Q: The target is an Hpt domain-containing protein from Novosphingopyxis.

Target sequence: MSFLDKGEPALAVPLLDAEQTEQLLQTTGFEAFSGFMAGFVGELENRPAIIAEQWTLGDHAAARASAHYLKGPALTIGAARIAALCESIERGDEDRSQRLIGLLQEAAEETGRAVRALIAL

Starting minibinder: MSSEEMREAAKEFADRDAAAASPEERELLRKTLEAAASGPEDWYYFWKYLLEYLQLVRERERRERRRRR

Structure prediction before any mutation:
Amino acid sequence: MSFLDKGEPALAVPLLDAEQTEQLLQTTGFEAFSGFMAGFVGELENRPAIIAEQWTLGDHAAARASAHYLKGPALTIGAARIAALCESIERGDEDRSQRLIGLLQEAAEETGRAVRALIAL
Amino acid sequence: MSSEEMREAAKEFADRDAAAASPEERELLRKTLEAAASGPEDWYYFWKYLLEYLQLVRERERRERRRRR
């Protein structure tokens, strides 16, 4: 964790909200839970890079819409840090958006590893 | 995950929870199942309705815990 990340509220949020993740598991059963989590990992492999590209090309509205699109599944499965970063990007704080998108890409990698470990059981 | 697998998974948990579900919870489950049946283009609505359903279930469980205490 770099010194520059110290003041970002989303970084105080855990990668996974265990209560939300557990609720999804208990409600849907492990087979469905594993499928939903694997689908989310697939989104993490692509969506953050799409957001970064849209922002770099100056299409900030598209980047915010893509962040909104990722926020929904993140909230549902309990990927709390992803959801928090997506919300901050969606709100359109342009002064911080480049940094937030970088943090989202980092969180996506960390979250993907955590989720893969979780469903490998 | 294919649309068929998602639809089957959604149907199974809907059946499991239906007896305790309020009318609002049942409507959200119905919308979730419809979105799952529609395939990938409706995944946005699938996740939206599933989240809303989970939130209501959590609120119901909190109320039930308070009554037991």

A: All structures and binding outcomes here are predictions, with no measurements behind them.

Q: What happens when binder leucine 51, in helix 3, changes to isoleucine?

A: Predicted binding is sharply reduced. Leu51 rests against the target's Leu75 and Thr76, but with isoleucine the model cannot place the binder reliably. Branching closer to the backbone may spoil the fit.

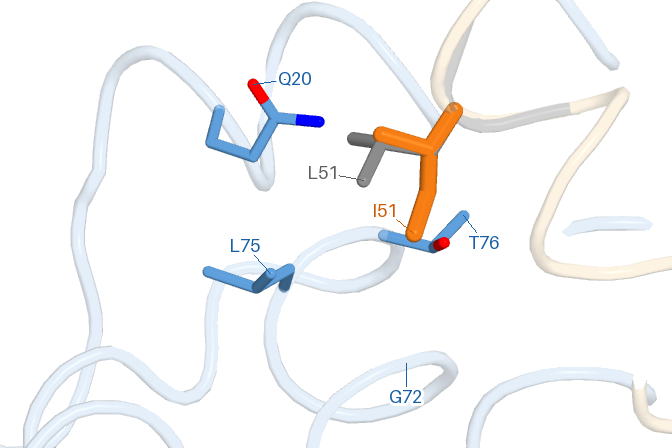
Leucine 51 to isoleucine, overlaid on the earlier pose near target Leu75 and Thr76, with the old side chain gray, the new one orange and target residues blue. These views use one predicted model apiece and draw its polar contacts as dashes; a bond that most other predictions lack is treated as absent in the text.

Q: And aspartate 17 to asparagine, in helix 1?

A: The modelled interaction gets much stronger, and this candidate becomes the current lead. Asp17 has no lasting contact with the target, whereas Asn17 hydrogen-bonds to the backbone of target Thr27. Binder Tyr53 also settles against that threonine. The likely reason is that an amide can donate a hydrogen bond to a backbone carbonyl, which a charged carboxylate cannot.

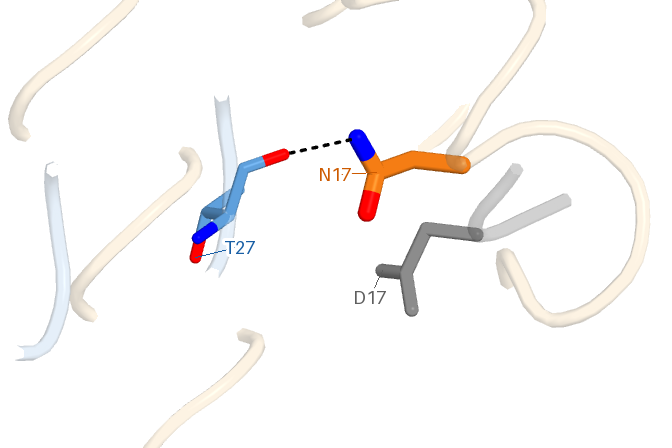
Aspartate 17 to asparagine, with target Thr27.

Q: What about leucine 54 to phenylalanine, in helix 3?

A: It comes out far behind the current lead in the prediction. Leu54 nestles among target Gln23, Leu24 and Thr27, and its backbone hydrogen-bonds to Gln23. Phenylalanine yields no trustworthy binding arrangement, perhaps because the ring is too bulky for that space.

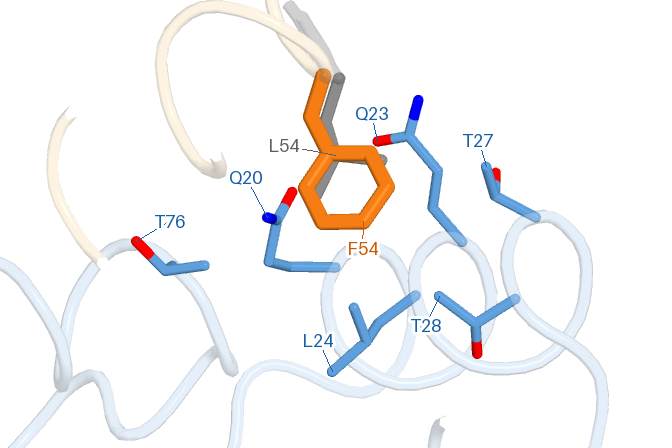
Leucine 54 to phenylalanine, with target Gln23, Leu24 and Thr27.

Q: How does phenylalanine 13 to glutamine fare, in helix 1?

A: This candidate is far less likely to bind, by the model. Phe13 lies against target Thr28, and with glutamine the binder's placement becomes uncertain. A flexible polar side chain probably cannot replace the ring's broad nonpolar face.

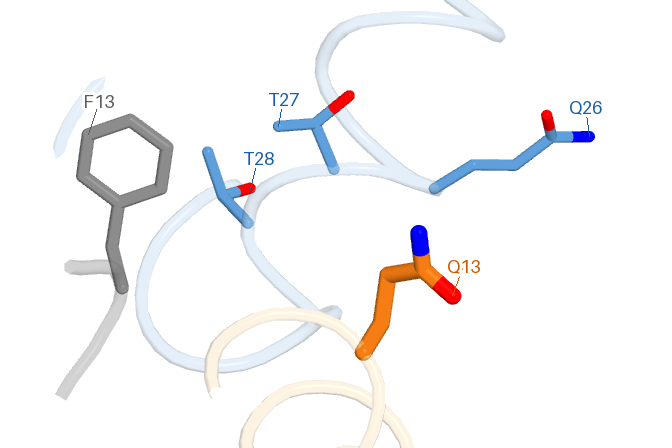
Phenylalanine 13 to glutamine, overlaid on the earlier pose beside target Gln26, Thr27 and Thr28.

Q: Suppose tyrosine 53, in helix 3, changes to threonine?

A: The modelled interaction gets weaker. Tyr53 reaches target Thr27, while the shorter threonine holds no consistent contact. Binder Val57 and Arg58 now meet Thr27, but Asn17 loses its hydrogen bond there, and binder Met1 and Met6 let go of target Gly35 and Phe36. The ring may help set how the whole binder sits.

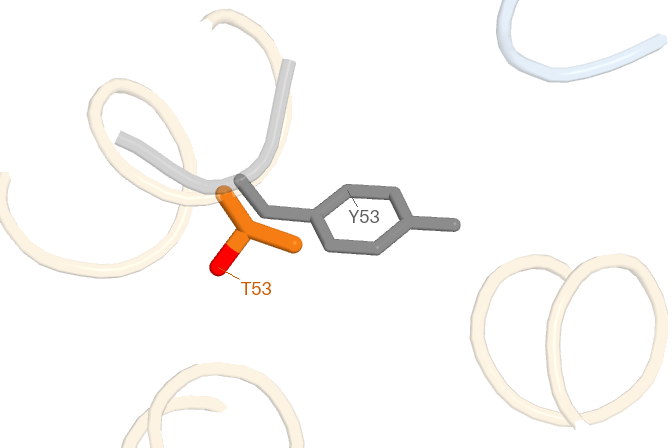
Tyrosine 53 to threonine, with the old binder overlaid on the new pose.

Q: What if two helix 3 changes come together, tyrosine 44 to arginine and arginine 58 to leucine?

A: Predicted binding is greatly reduced. In the current lead, Tyr44 hydrogen-bonds to target His68 and leans on both it and Tyr69, while Arg58 hydrogen-bonds to target Gln20 and Gln23. The candidate has no dependable docked position. Losing either the ring or the hydrogen bonds could be responsible, and the two changes cannot be judged separately.

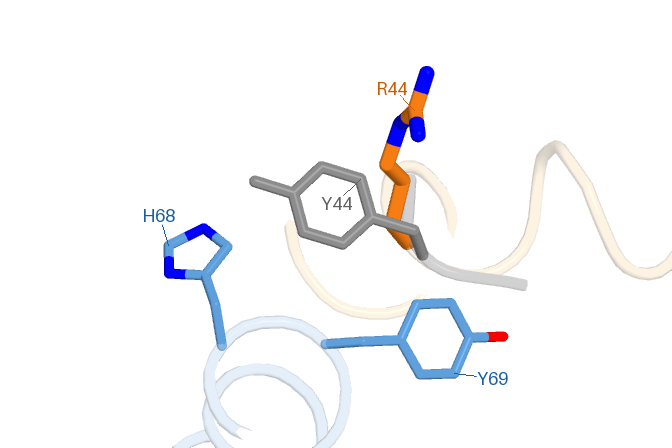
Tyrosine 44 to arginine, with target His68 and Tyr69.

Q: And leucine 50 to phenylalanine, in the same helix?

A: That falls far behind in the prediction. Leu50 fits between target Leu24, Phe36 and Thr76, and the model finds no convincing complex with phenylalanine. Both side chains are hydrophobic, so size or shape is the likelier problem.

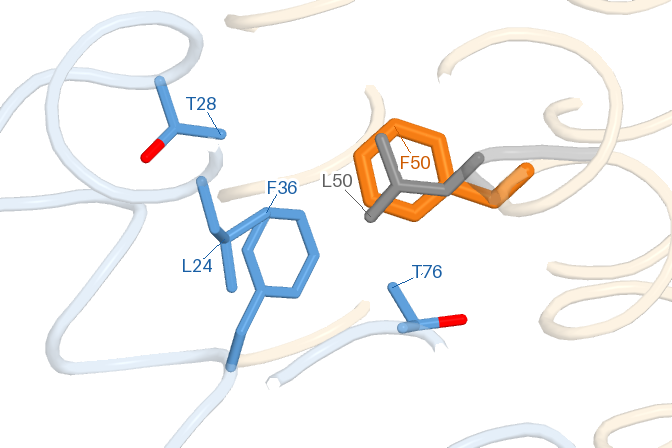
Leucine 50 to phenylalanine, with target Leu24, Phe36 and Thr76.

Q: What does tyrosine 53 to serine do?

A: It makes the design less likely to bind, by the model. Serine gives up the contact with target Thr27. Binder Val57 picks up Thr27 and Arg58 lies against target Gln23, but the same Met1, Met6 and Asn17 contacts vanish from the binder as with threonine. Both replacements keep a hydroxyl, which suggests that tyrosine's ring and reach are what count.

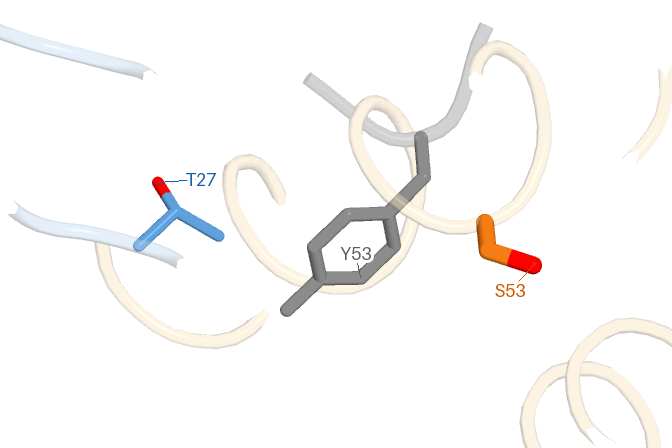
Tyrosine 53 to serine, with target Thr27.

Q: How about phenylalanine 13 to aspartate, with glutamate 41 to glutamine in helix 3?

A: The modelled interaction gets much weaker. Beforehand, Phe13 touches target Thr28 and the backbone of Glu41 hydrogen-bonds to target Tyr69; afterwards, the binder cannot be positioned with confidence. Losing the ring is a plausible cause, given the glutamine result at position 13, though the change at 41 may contribute.

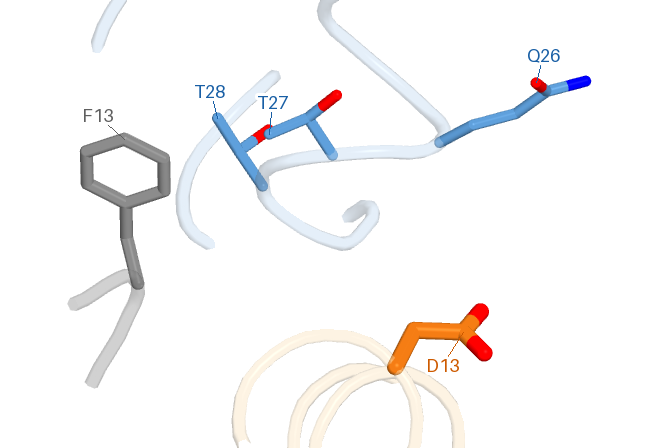
Phenylalanine 13 to aspartate, overlaid on the earlier pose beside target Gln26, Thr27 and Thr28.

Q: Where does leucine 54 to glutamine land?

A: Far behind the current lead in the prediction. Gln54 adds a hydrogen bond to target Gln20, keeps its backbone bond to Gln23 and still touches Leu24, but no longer fits closely against Gln23 or Thr27. Elsewhere, the backbone of binder Pro40 gains a hydrogen bond to target Tyr69, while binder Arg16 loses one to the backbone of target Thr27. The new polar contacts apparently do not repay the loss of leucine's snug fit.

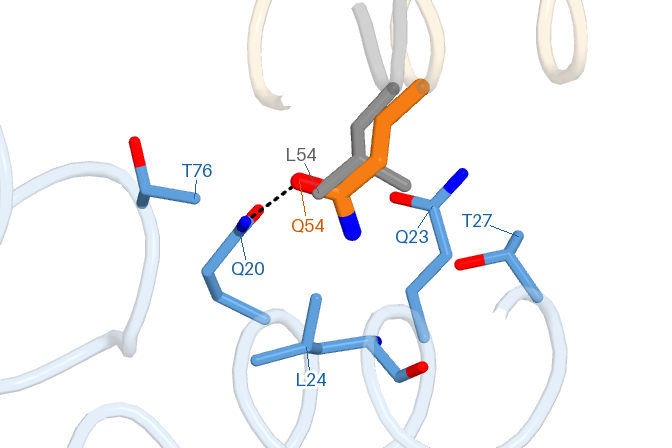
Leucine 54 to glutamine, with target Gln20, Gln23, Leu24 and Thr27.

Q: And arginine 58 to lysine?

A: Predicted binding is essentially unchanged, and the current lead keeps arginine. Arg58 hydrogen-bonds to target Gln20 and Gln23, whereas lysine only grazes them. Those bonds therefore seem dispensable, at least when a long, positive side chain remains.

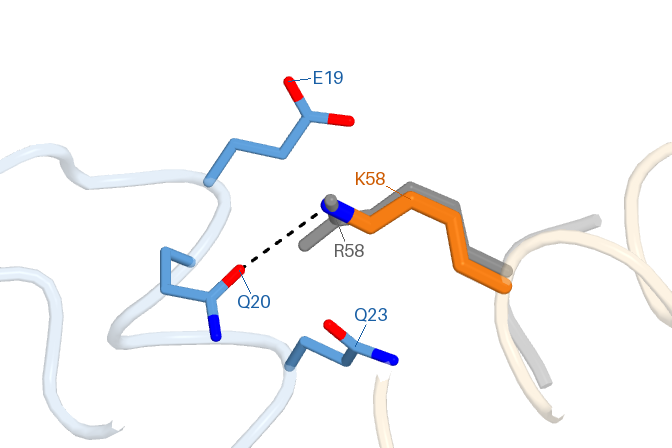
Arginine 58 to lysine, with target Glu19, Gln20 and Gln23.

Q: What comes of aspartate 42 to glycine, in helix 3?

A: It comes out about level in the prediction and is not carried forward. Asp42 merely brushes target Tyr69, and glycine makes no stable contact, so there appears to be little to lose.

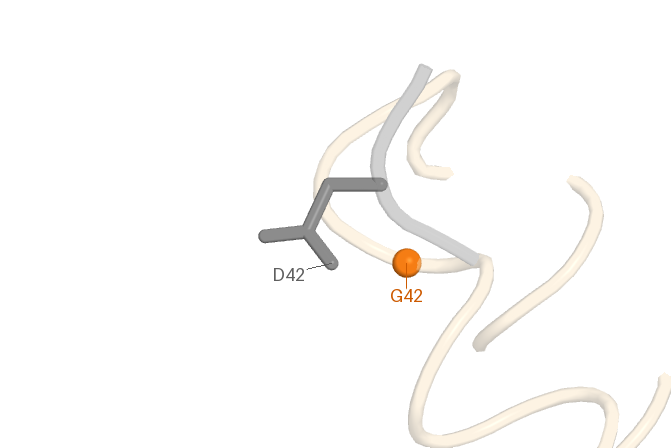
Aspartate 42 to glycine, with the old binder overlaid on the new pose.

Q: What about phenylalanine 13 to alanine plus arginine 16 to tyrosine, both in helix 1?

A: The pair is much less likely to bind, by the model. Ala13 still touches target Thr28 and also meets Phe36. Tyr16 lies along target Thr27, Thr28 and the loop residue Gly29, but lacks arginine's hydrogen bond to the Thr27 backbone. Binder Val57 gains contact with Thr27, while Leu54 loses its close fit to target Gln23. The missing bond or the lost bulk at 13 could each matter.

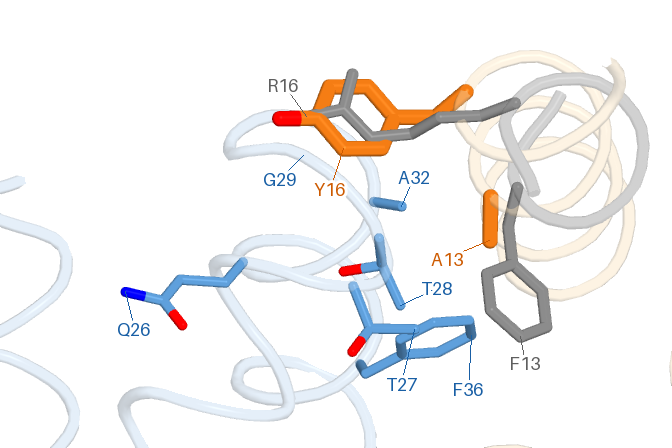
Phenylalanine 13 to alanine and arginine 16 to tyrosine, with target Thr27, Thr28, Gly29 and Phe36.

Q: And leucine 29 to isoleucine, in helix 2, together with leucine 51 to arginine?

A: Predicted binding is improved, and both changes enter the current lead. Binder position 29 has no persistent target contact either way. Arg51 keeps leucine's contacts with target Leu75 and Thr76 and adds hydrogen bonds to Thr76 and the backbone of Gly72. Binder Glu12 also comes against target Ala32. Arginine's hydrocarbon stem may stand in for leucine while its tip reaches polar partners, but neither change appears alone, so the credit stays with the pair.

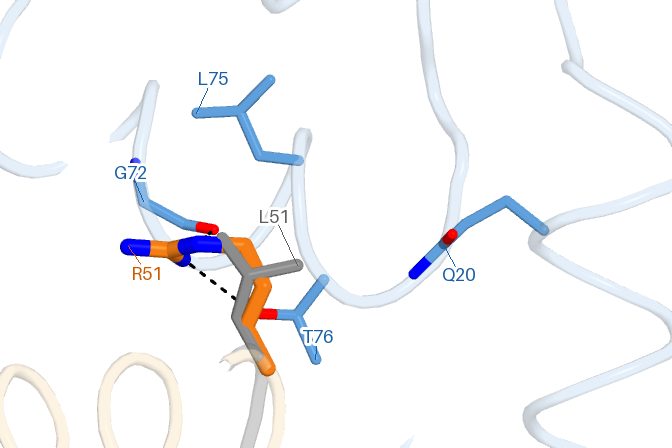
Leucine 51 to arginine, with target Gly72, Leu75 and Thr76.

Q: How do leucine 54 to glutamate and valine 57 to histidine fare together in helix 3?

A: The modelled interaction gets far weaker. Glu54 still touches target Gln23, Leu24 and Thr27, trading its backbone bond to Gln23 for hydrogen bonds to Gln20 and the Leu24 backbone. Position 57 stays marginal, skimming target Thr27 instead of Gln23. Binder Arg51 swaps its bonds to target Gly72 and Thr76 for one to the Leu75 backbone. Binder Phe13 leaves Thr27, while Met1 and Ala9 gain target Ala38 and Gly35. These contacts alone do not explain so large a drop; partly burying a charge at 54 might.

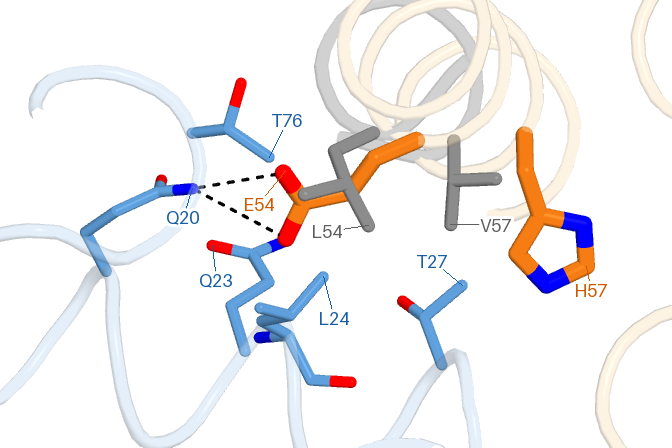
Leucine 54 to glutamate and valine 57 to histidine, with target Gln20, Gln23, Leu24 and Thr27.

Q: What happens with glutamate 12 to leucine, in helix 1?

A: This candidate comes out ahead in the prediction and becomes the current lead. Glu12 touches target Ala32 and hydrogen-bonds to its backbone, but sits near target Glu31, another negative charge. Leu12 rests against Glu31 instead. Relief from repulsion probably outweighs losing both the Ala32 contacts and binder Phe13's contact with target Thr27.

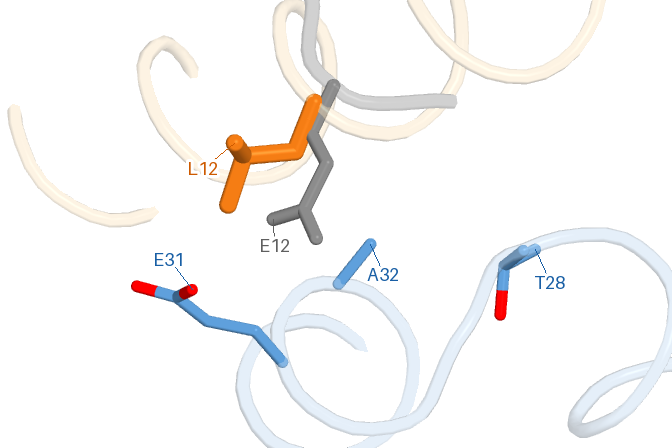
Glutamate 12 to leucine, with target Thr28, Glu31 and Ala32.

Q: Which design is best overall?

A: The one combining glutamate 12 to leucine, aspartate 17 to asparagine, leucine 29 to isoleucine and leucine 51 to arginine. Its predicted binding is greatly improved over the start, and its interface is modelled with confidence.

Final sequence: MSSEEMREAAKLFADRNAAAASPEERELIRKTLEAAASGPEDWYYFWKYLREYLQLVRERERRERRRRR

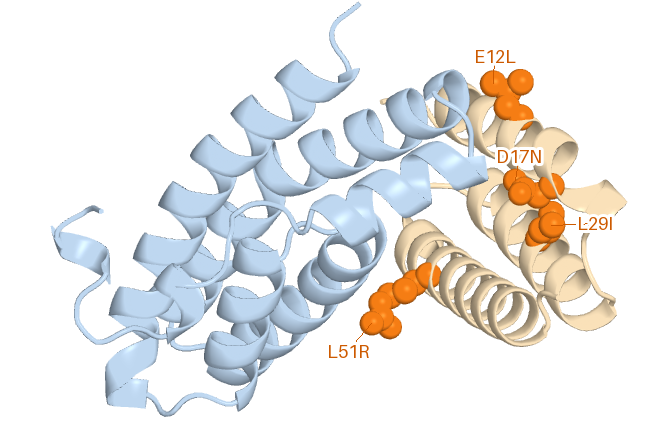
The whole final complex, with the target pale blue, the binder pale orange and side chains that differ from the start as orange spheres.

Q: So what does this target want from a binder?

A: The predictions favor a closely fitted nonpolar center on helix 3. Binder Leu50 and Leu54 together cover target Leu24, Thr27, Phe36 and Thr76, and the ring of Tyr53 reaches Thr27. Binder Phe46 and Trp47 also meet target Phe36, though no candidate varies them, and Tyr44 engages target His68 and Tyr69. At binder position 51, arginine is favored alongside Ile29, although its hydrogen bonds do not show in the final model. Position 58 accepts arginine or lysine.

On helix 1, the predictions favor phenylalanine at 13, hydrogen-bond donors at 16 and 17 for the backbone of target Thr27, and uncharged leucine at 12 beside target Glu31. They disfavor phenylalanine at 50 or 54, polar replacements at 13 or 54, isoleucine at 51, short side chains at 53, and negative charge at 12 or 17.